Side-chain recognition between a nanobody and a helix-turn-helix regulator

The target was a helix-turn-helix transcriptional regulator from Actinomycetes: MTDGRQPARPEIKPFCPYYGAAMSLLSKRWAGEILRALVVGPMRFGDFAATIPGITDRVLSQRLKDLEAAELVSREVQPSTPVRIDYRLTPGGEALGAVLLHLNGWALKWITVPGDRSHDRGS

The starting binder was a nanobody of 119 residues: QVQLVESGGGLVQAGGSLRLSCAASGITSSIDFMGWYRQAPGKERELVAGIFVGDGGTYYADSVKGRFTISRDNAKNTVYLQMNSLKPEDTAVYYCAARLLRNDYYAYWGQGTQVTVSS

Structure prediction before any mutation:
Amino acid sequence: MTDGRQPARPEIKPFCPYYGAAMSLLSKRWAGEILRALVVGPMRFGDFAATIPGITDRVLSQRLKDLEAAELVSREVQPSTPVRIDYRLTPGGEALGAVLLHLNGWALKWITVPGDRSHDRGS
Amino acid sequence: QVQLVESGGGLVQAGGSLRLSCAASGITSSIDFMGWYRQAPGKERELVAGIFVGDGGTYYADSVKGRFTISRDNAKNTVYLQMNSLKPEDTAVYYCAARLLRNDYYAYWGQGTQVTVSS
């Protein structure tokens, strides 16, 4: 009987507050898209609208505050005339960004969006 | 559409203190960052200190860290620069500036206030 056993499932605790907190943050509208956009490099506030269709200034401002408070994004003052303010990933934000790129790759293979016929689903 | 009015400049002995004020009026809802620049004769204008309107995060040039403190009164749309331990090299015209959230190409500027630190 032991030789015929199914491979054991991973042991996963019923609740992980760290995983839960990460999922709660990422569930906020546009949070994942903002983080993903920053993987390429620093961005100014106005650059996000070109990258994330439909985001409003109010929501963008609030999400950037949330991500900064979570220490995933930092605001950097470039002391030019006039001042330039860049948003960039922190080391923790870069680590999460890598996770999001893996999620993006998974989504390209497995998720269908309305009206998109460009995906090769192999069905 | 934004007007900035500075006050509080003047003549002070080295080691002394001054407090600059900048009141913003007009359509201020798009301002995300307010700050102070200074320009000494023959020098380029430099950013001295700034504050983010939304959460109060601050910036200081290395030359003023520990001596200058920027703060904001949200109720009055007024920014303050407390300047302590003043040095003759702090002598300059100080300009208040405000930056719009989406527009890095333009800032609003005050008329400037003279700060003179004598030795």
């Amino acid at each position: 009987m032991t030789d015929g056993r199914q491979p054991a499932r991973p042991e996963i605790k019923p609740f992980c507050p760290y995983y839960g907190a990460a999922m709660s943050l990422l569930s906020k509208r546009w949070a994942g898209e903002i983080l993903r956009a920053l993987v390429v490099g620093p961005m100014r506030f106005g650059d996000f609208a070109a990258t994330i269709p439909g985001i409003t200034d109010r929501v963008l401002s609030q999400r950037l505050k949330d991500l900064e408070a979570a220490e995933l994004v930092s605001r950097e003052v470039q002391p030019s005339t006039p001042v330039r303010i860049d948003y960039r990933l922190t080391p923790g934000g870069e680590a999460l960004g890598a996770v999001l790129l893996h999620l993006n790759g998974w989504a390209l293979k497995w998720i269908t969006v309305p009206g998109d016929r460009s995906h090769d689903r192999g069905s | 559409q934004v007007q900035l009015v500075e006050s509080g400049g003047g003549l002070v002995q080295a080691g002394g203190s001054l407090r600059l004020s900048c009141a913003a009026s007009g359509i201020t809802s798009s301002i995300d960052f307010m700050g102070w620049y200074r320009q000494a004769p023959g020098k380029e204008r430099e950013l001295v200190a700034g504050i983010f309107v939304g959460d109060g995060g601050t910036y200081y040039a290395d030359s003023v860290k520990g001596r200058f403190t920027i703060s904001r009164d949200n109720a009055k749309n007024t920014v303050y620069l407390q300047m302590n331990s003043l040095k003759p090299e702090d002598t300059a015209v100080y300009y208040c500036a405000a930056r719009l959230l989406r527009n890095d190409y333009y800032a609003y500027w005050g008329q400037g206030t003279q700060v003179t630190v004598s030795s």

The site spanned a helical region of the target, including F45, D47 and D57, with R44 in an adjoining loop, and strands bearing R75, V77, I85 and Y87, with a loop from P79 to V83. Numbering is sequential along each chain and follows no antibody scheme. All structures and binding effects were computed, not measured. Each round mutated the best nanobody so far, the template, and was compared with it.

Round 1 made D32→Y in CDR1, where the aspartate only grazed target I85. The variant was predicted to bind far more weakly. It had no reliable modelled pose, so the contacts offered no explanation.

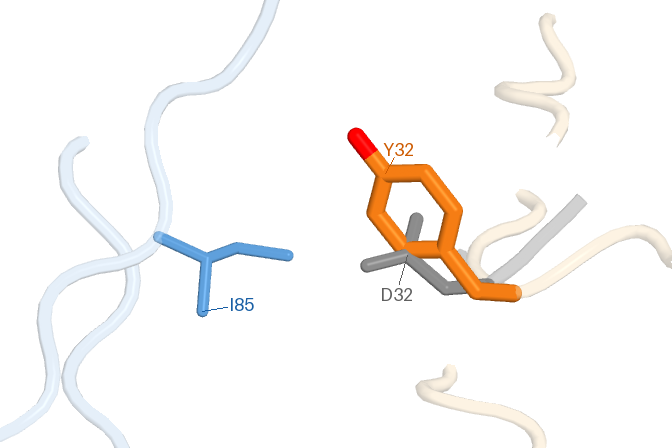
D32→Y near target I85, with the old side chain gray, the new one orange and target residues blue. Each close-up shows one of several predicted models, with close polar atoms joined by dashes; the discussion ignores those that don't recur across predictions.

Round 2 combined D32→Y + Y59→T. Besides D32 near target I85, this replaced a CDR2 ring lying against target V77 and P79. The calculation strongly disfavored the pair and could not place the nanobody with confidence. Since D32→Y alone had done likewise, the cost of the smaller threonine remained unknown.

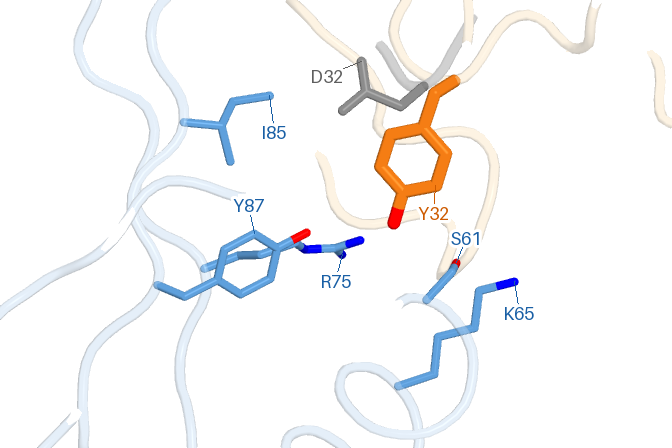
D32→Y with target S61, K65, R75, I85 and Y87.

Round 3 made F33→R + G57→Q. In CDR1, F33 rested on the target's hydrophobic V77, V83 and I85, while G57 in CDR2 brushed target R75. A large loss was predicted, with no dependable pose. A charged group may have suited the nonpolar patch poorly, although the glutamine could also have contributed.

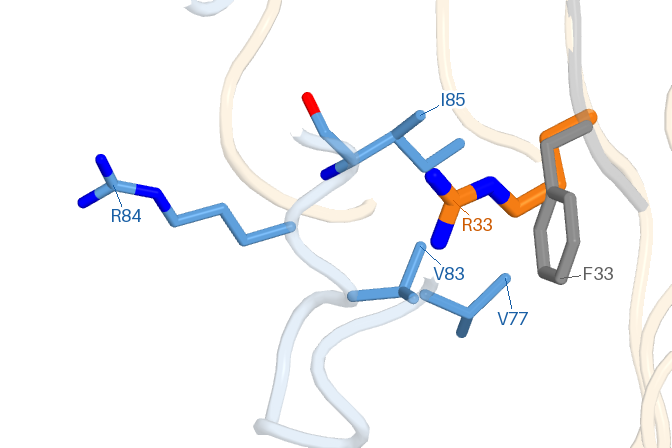
F33→R with target V77, V83, R84 and I85.

Round 4 paired D32→Y + L101→A. D32 lay at the edge of target I85, and L101 in CDR3 contacted target F45 and D57. This was expected to be a much weaker binder, and its position on the target was uncertain. Shortening residue 101 was not enough to make the tyrosine acceptable in this template.

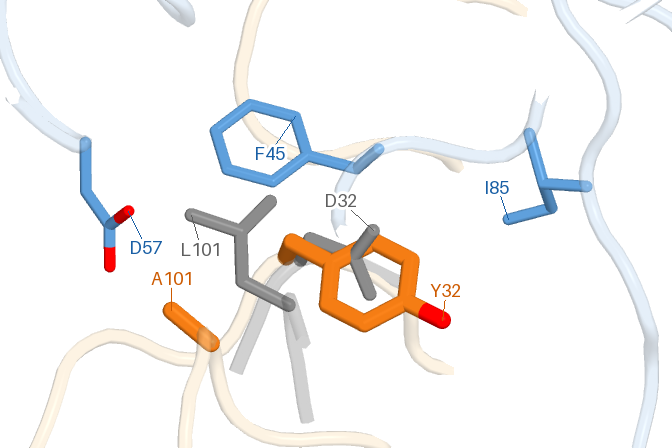
D32→Y + L101→A with target F45, D57 and I85.

Round 5 made F52→I + R99→Y. The CDR2 phenylalanine covered target R75, V77 and I85, and the CDR3 arginine leaned on target V83 and I85. The variant was predicted to bind much more weakly, and no trustworthy complex emerged. Isoleucine may have covered the strands less well than a flat ring, or tyrosine may have fitted poorly at 99.

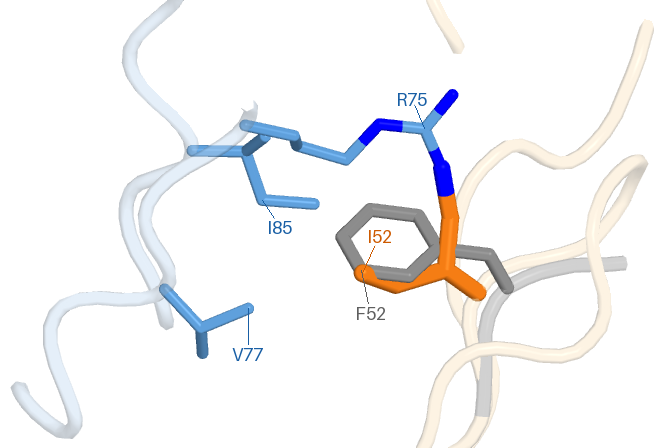
F52→I with target R75, V77 and I85.

Round 6 made G54→L + R99→I. G54 in CDR2 scarcely reached target K65, and R99 lay against target V83 and I85. The result was a predicted gain, and the pair became the template. L54 lightly touched target S61 and K65, I99 kept the contact with V83, and nanobody D104 lost its salt bridge to target R44. An aliphatic residue plausibly suited the valine better than a charged one, but neither mutation was tested alone.

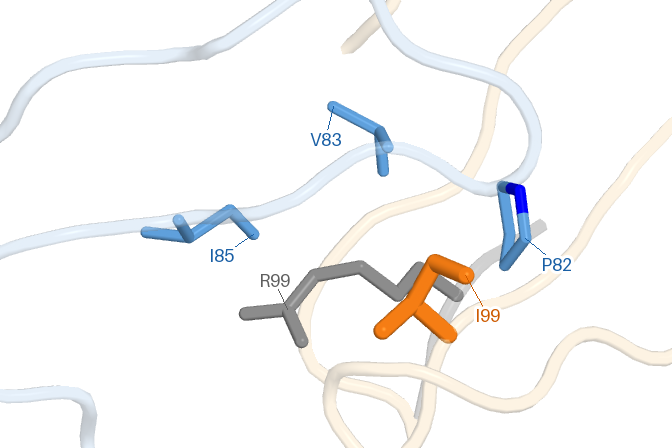
R99→I with target P82, V83 and I85.

Round 7 made G57→Q + D104→H. G57 had only marginal contact with target R75, whereas D104 in CDR3 lay against target R44 and hydrogen-bonded to the backbone of F45. The pair was strongly disfavored by the calculation, which gave no reliable pose. Histidine may have been a poor substitute for the carboxylate, though the glutamine again confounded the reading.

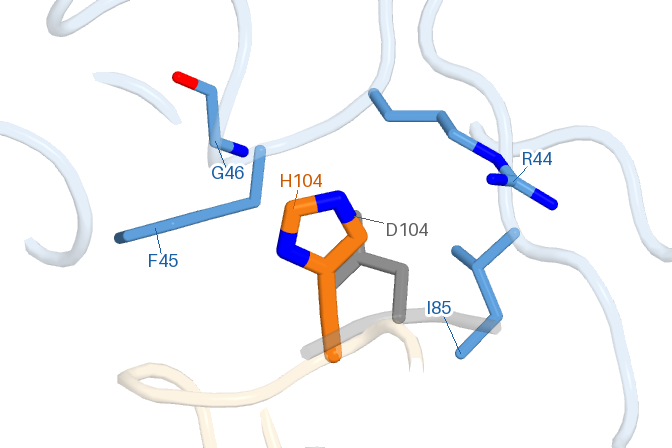
D104→H with target R44, F45, G46 and I85.

Round 8 made F33→W + L101→W, enlarging residues that touched target V83 and I85, and target F45, respectively. The variant was predicted to bind more weakly. Both tryptophans kept those partners, and W101 also reached target S61. Nanobody L54 settled against target K65, while D104 exchanged its packing on target R44 for a backbone hydrogen bond. The contacts did not clearly explain the loss, though the larger rings may have fitted less comfortably.

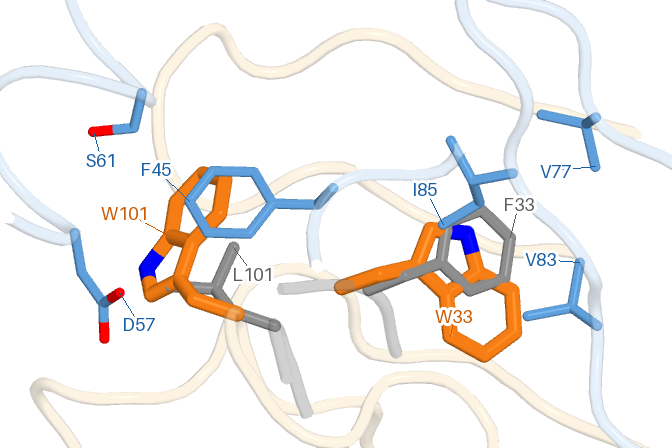
F33→W + L101→W with target F45, D57, S61, V77, V83 and I85.

Round 9 made I99→L + L101→A in CDR3, where the old side chains met target V83 and F45, respectively. The calculation favored this pair, and it was carried forward. Both contacts survived, and CDR1 gained new ones: S30 packed against and hydrogen-bonded to target D57, and D32 met target F45. The smaller alanine may have let CDR1 approach the helical region, although its effect could not be separated from that of L99.

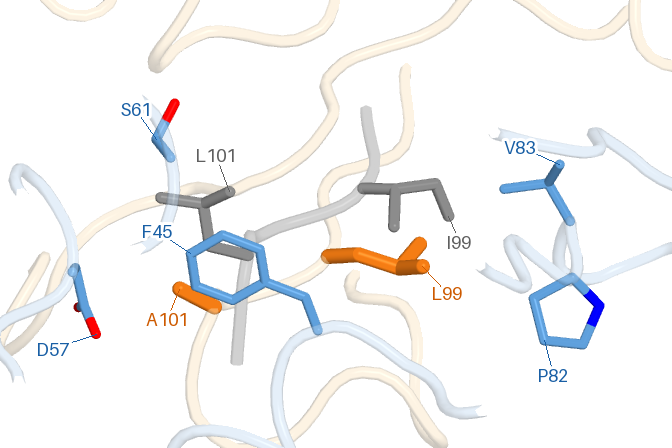
I99→L + L101→A with target F45, D57, S61, P82 and V83.

Round 10 made D104→M. The aspartate now lay against target R44, bonded to it through the main chain, and formed hydrogen bonds to the backbone of target F45 and G46. A large predicted loss followed, without a credible pose. Backbone amides at the start of a helix commonly welcome a short, negatively charged acceptor. Methionine, like histidine earlier, probably could not fill that role.

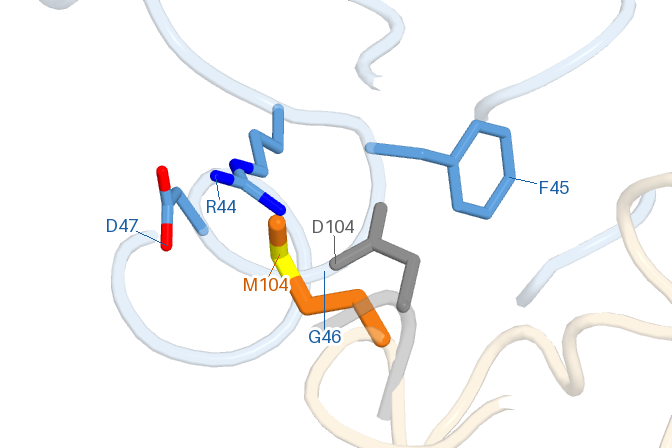
D104→M with target R44, F45, G46 and D47.

Round 11 made F33→Y + Y105→E. F33 sat on target V83 and I85, while Y105 in CDR3 packed against target R44 and hydrogen-bonded to D47. The variant was expected to be a far weaker binder and could not be placed reliably. Glutamate might have been repelled by target D47, or the added hydroxyl at 33 might have been unwelcome on a nonpolar surface.

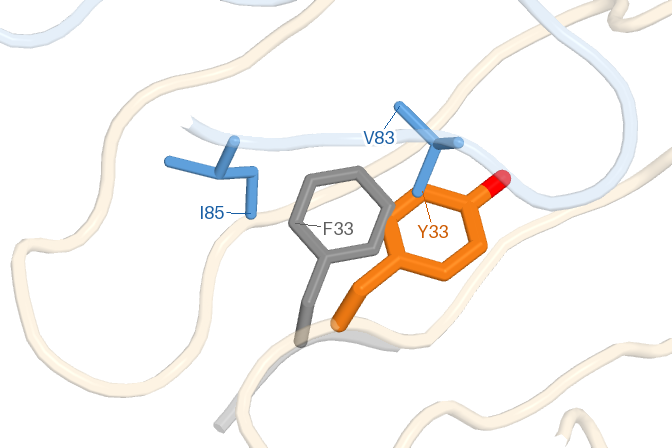
F33→Y with target V83 and I85.

Round 12 made S30→A + A107→P. The serine contacted target D57 and hydrogen-bonded to it, and the CDR3 alanine touched target P82. Binding was predicted to be much weaker, with the pose left uncertain. Alanine lacks the bonding hydroxyl, and proline restricts the backbone, so either could have been responsible.

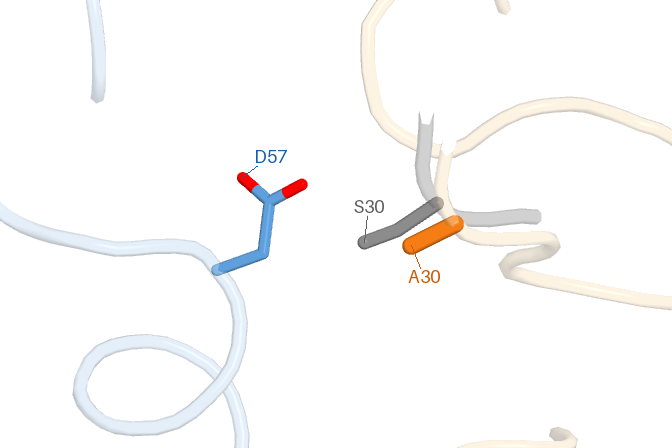
S30→A with target D57.

Round 13 returned to D32→Y, with the aspartate now resting against target F45. The variant was predicted to bind more tightly and became the template. Y32 packed between target F45 and I85 and hydrogen-bonded to Y87. Nanobody A101 gained contact with target D57, and Y105 with target D47, while R102 lost its packing on D57. The mutation so strongly disfavored in round 1 thus helped once positions 54, 99 and 101 had changed, presumably because CDR1 now sat where the ring could link the helical region to the strands.

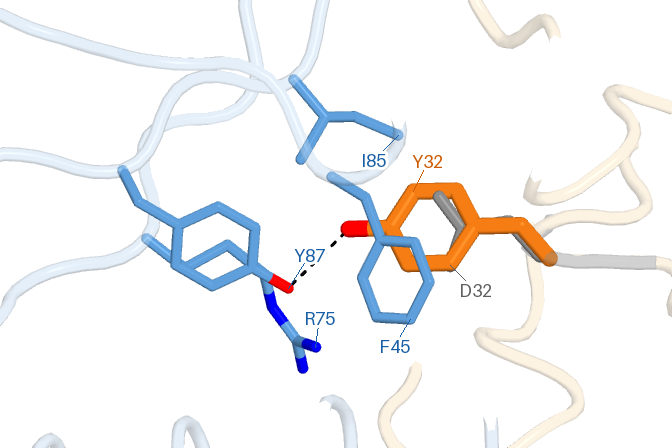
D32→Y with target F45, R75, I85 and Y87.

Round 14 made Y32→L, replacing the ring that touched target F45 and I85 and bonded to Y87. The calculation strongly disfavored it and yielded no dependable complex. Hydrophobicity alone appeared insufficient here, since leucine has neither the reach and flat face of tyrosine nor its hydroxyl.

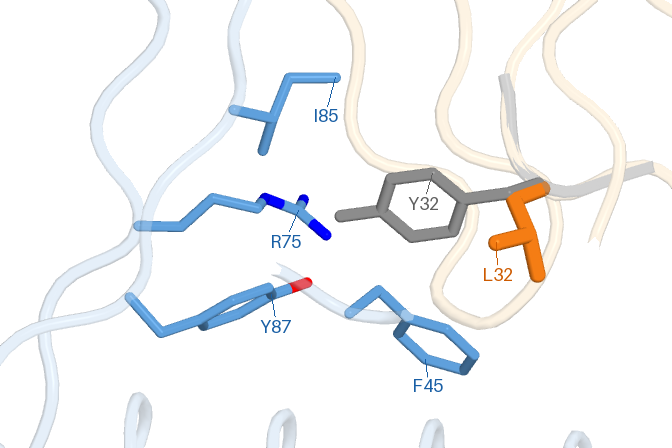
Y32→L with target F45, R75, I85 and Y87.

Round 15 made F33→R on its own, at the contact with target V83 and I85. The predicted loss was large, and no pose could be trusted. With the mutation isolated, the likely reading was that this hydrophobic patch preferred a nonpolar ring to a flexible, charged side chain.

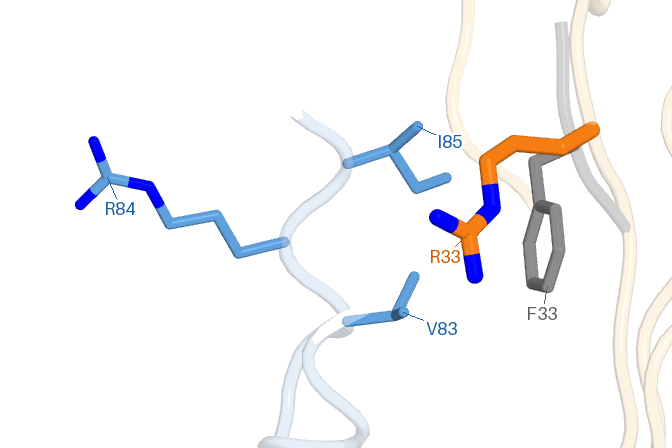
F33→R with target V83, R84 and I85.

Round 16 made S30→N + A101→H. S30 was hydrogen-bonded to target D57, and A101 touched target F45 and D57. This was expected to be a weaker binder. H101 retained both partners, but N30 made no persistent contact, nanobody L54 lost its packing on target F45, and Y105 lost its packing on target D47. The bulkier residues may have pushed the loops outward, though their shares were unresolved.

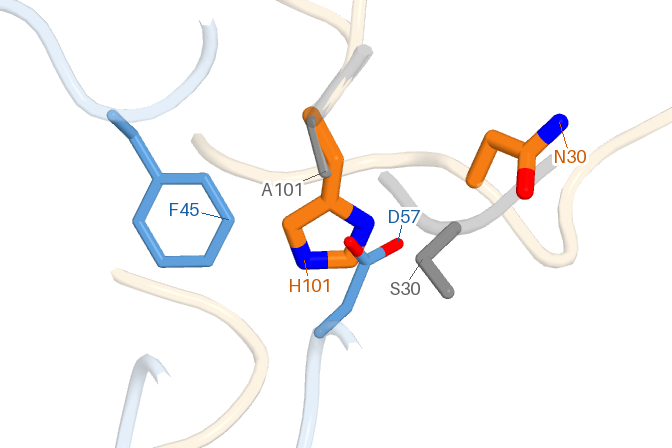
S30→N + A101→H with target F45 and D57.

The best design was that of round 13, carrying D32→Y + G54→L + R99→L + L101→A. It had a confidently modelled interface and was predicted to bind far more tightly than the starting nanobody.

Its sequence was: QVQLVESGGGLVQAGGSLRLSCAASGITSSIYFMGWYRQAPGKERELVAGIFVLDGGTYYADSVKGRFTISRDNAKNTVYLQMNSLKPEDTAVYYCAALLARNDYYAYWGQGTQVTVSS

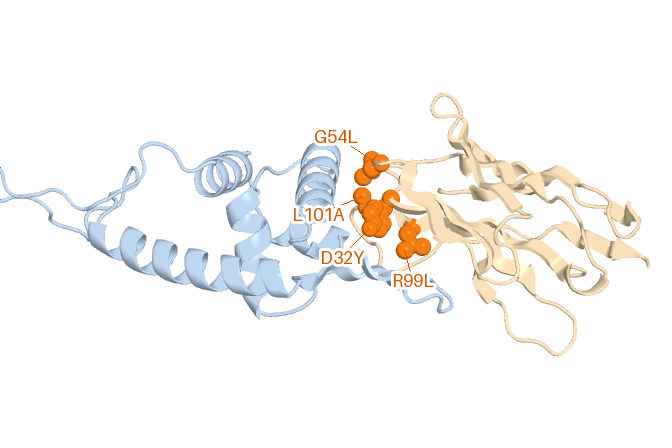
The final complex, with the target pale blue, the binder pale orange and side chains that differ from the start as orange spheres.

The predictions favored a binder that covered the target's hydrophobic surface and met its polar edge with well-placed hydrogen bonds. Nanobody F33, F52 and L99 covered the patch of target V77, V83 and I85, while L54 and the small A101 lay against target F45. Tyrosine at 32 joined these regions and bonded to target Y87, but was favored only after other mutations had reshaped the interface.

At the polar edge, the favored design kept aspartate at 104 for the target's F45 and G46 backbone, tyrosine at 105 for target D47, and serine at 30 for target D57. Salt bridges from R102 to target D57 and from D55 to target R75, and framework contacts along the target's P79 to V83 loop, were present but never probed by mutation.

The clearest substitutions to avoid, by these predictions, were arginine at 33, leucine in place of Y32 and methionine at 104, each strongly disfavored alone. Large rings at 101, other aromatics at 33, glutamine at 57 and replacements of S30, F52, Y59, Y105 or A107 appeared only in disfavored pairs, and so warranted a more tentative caution.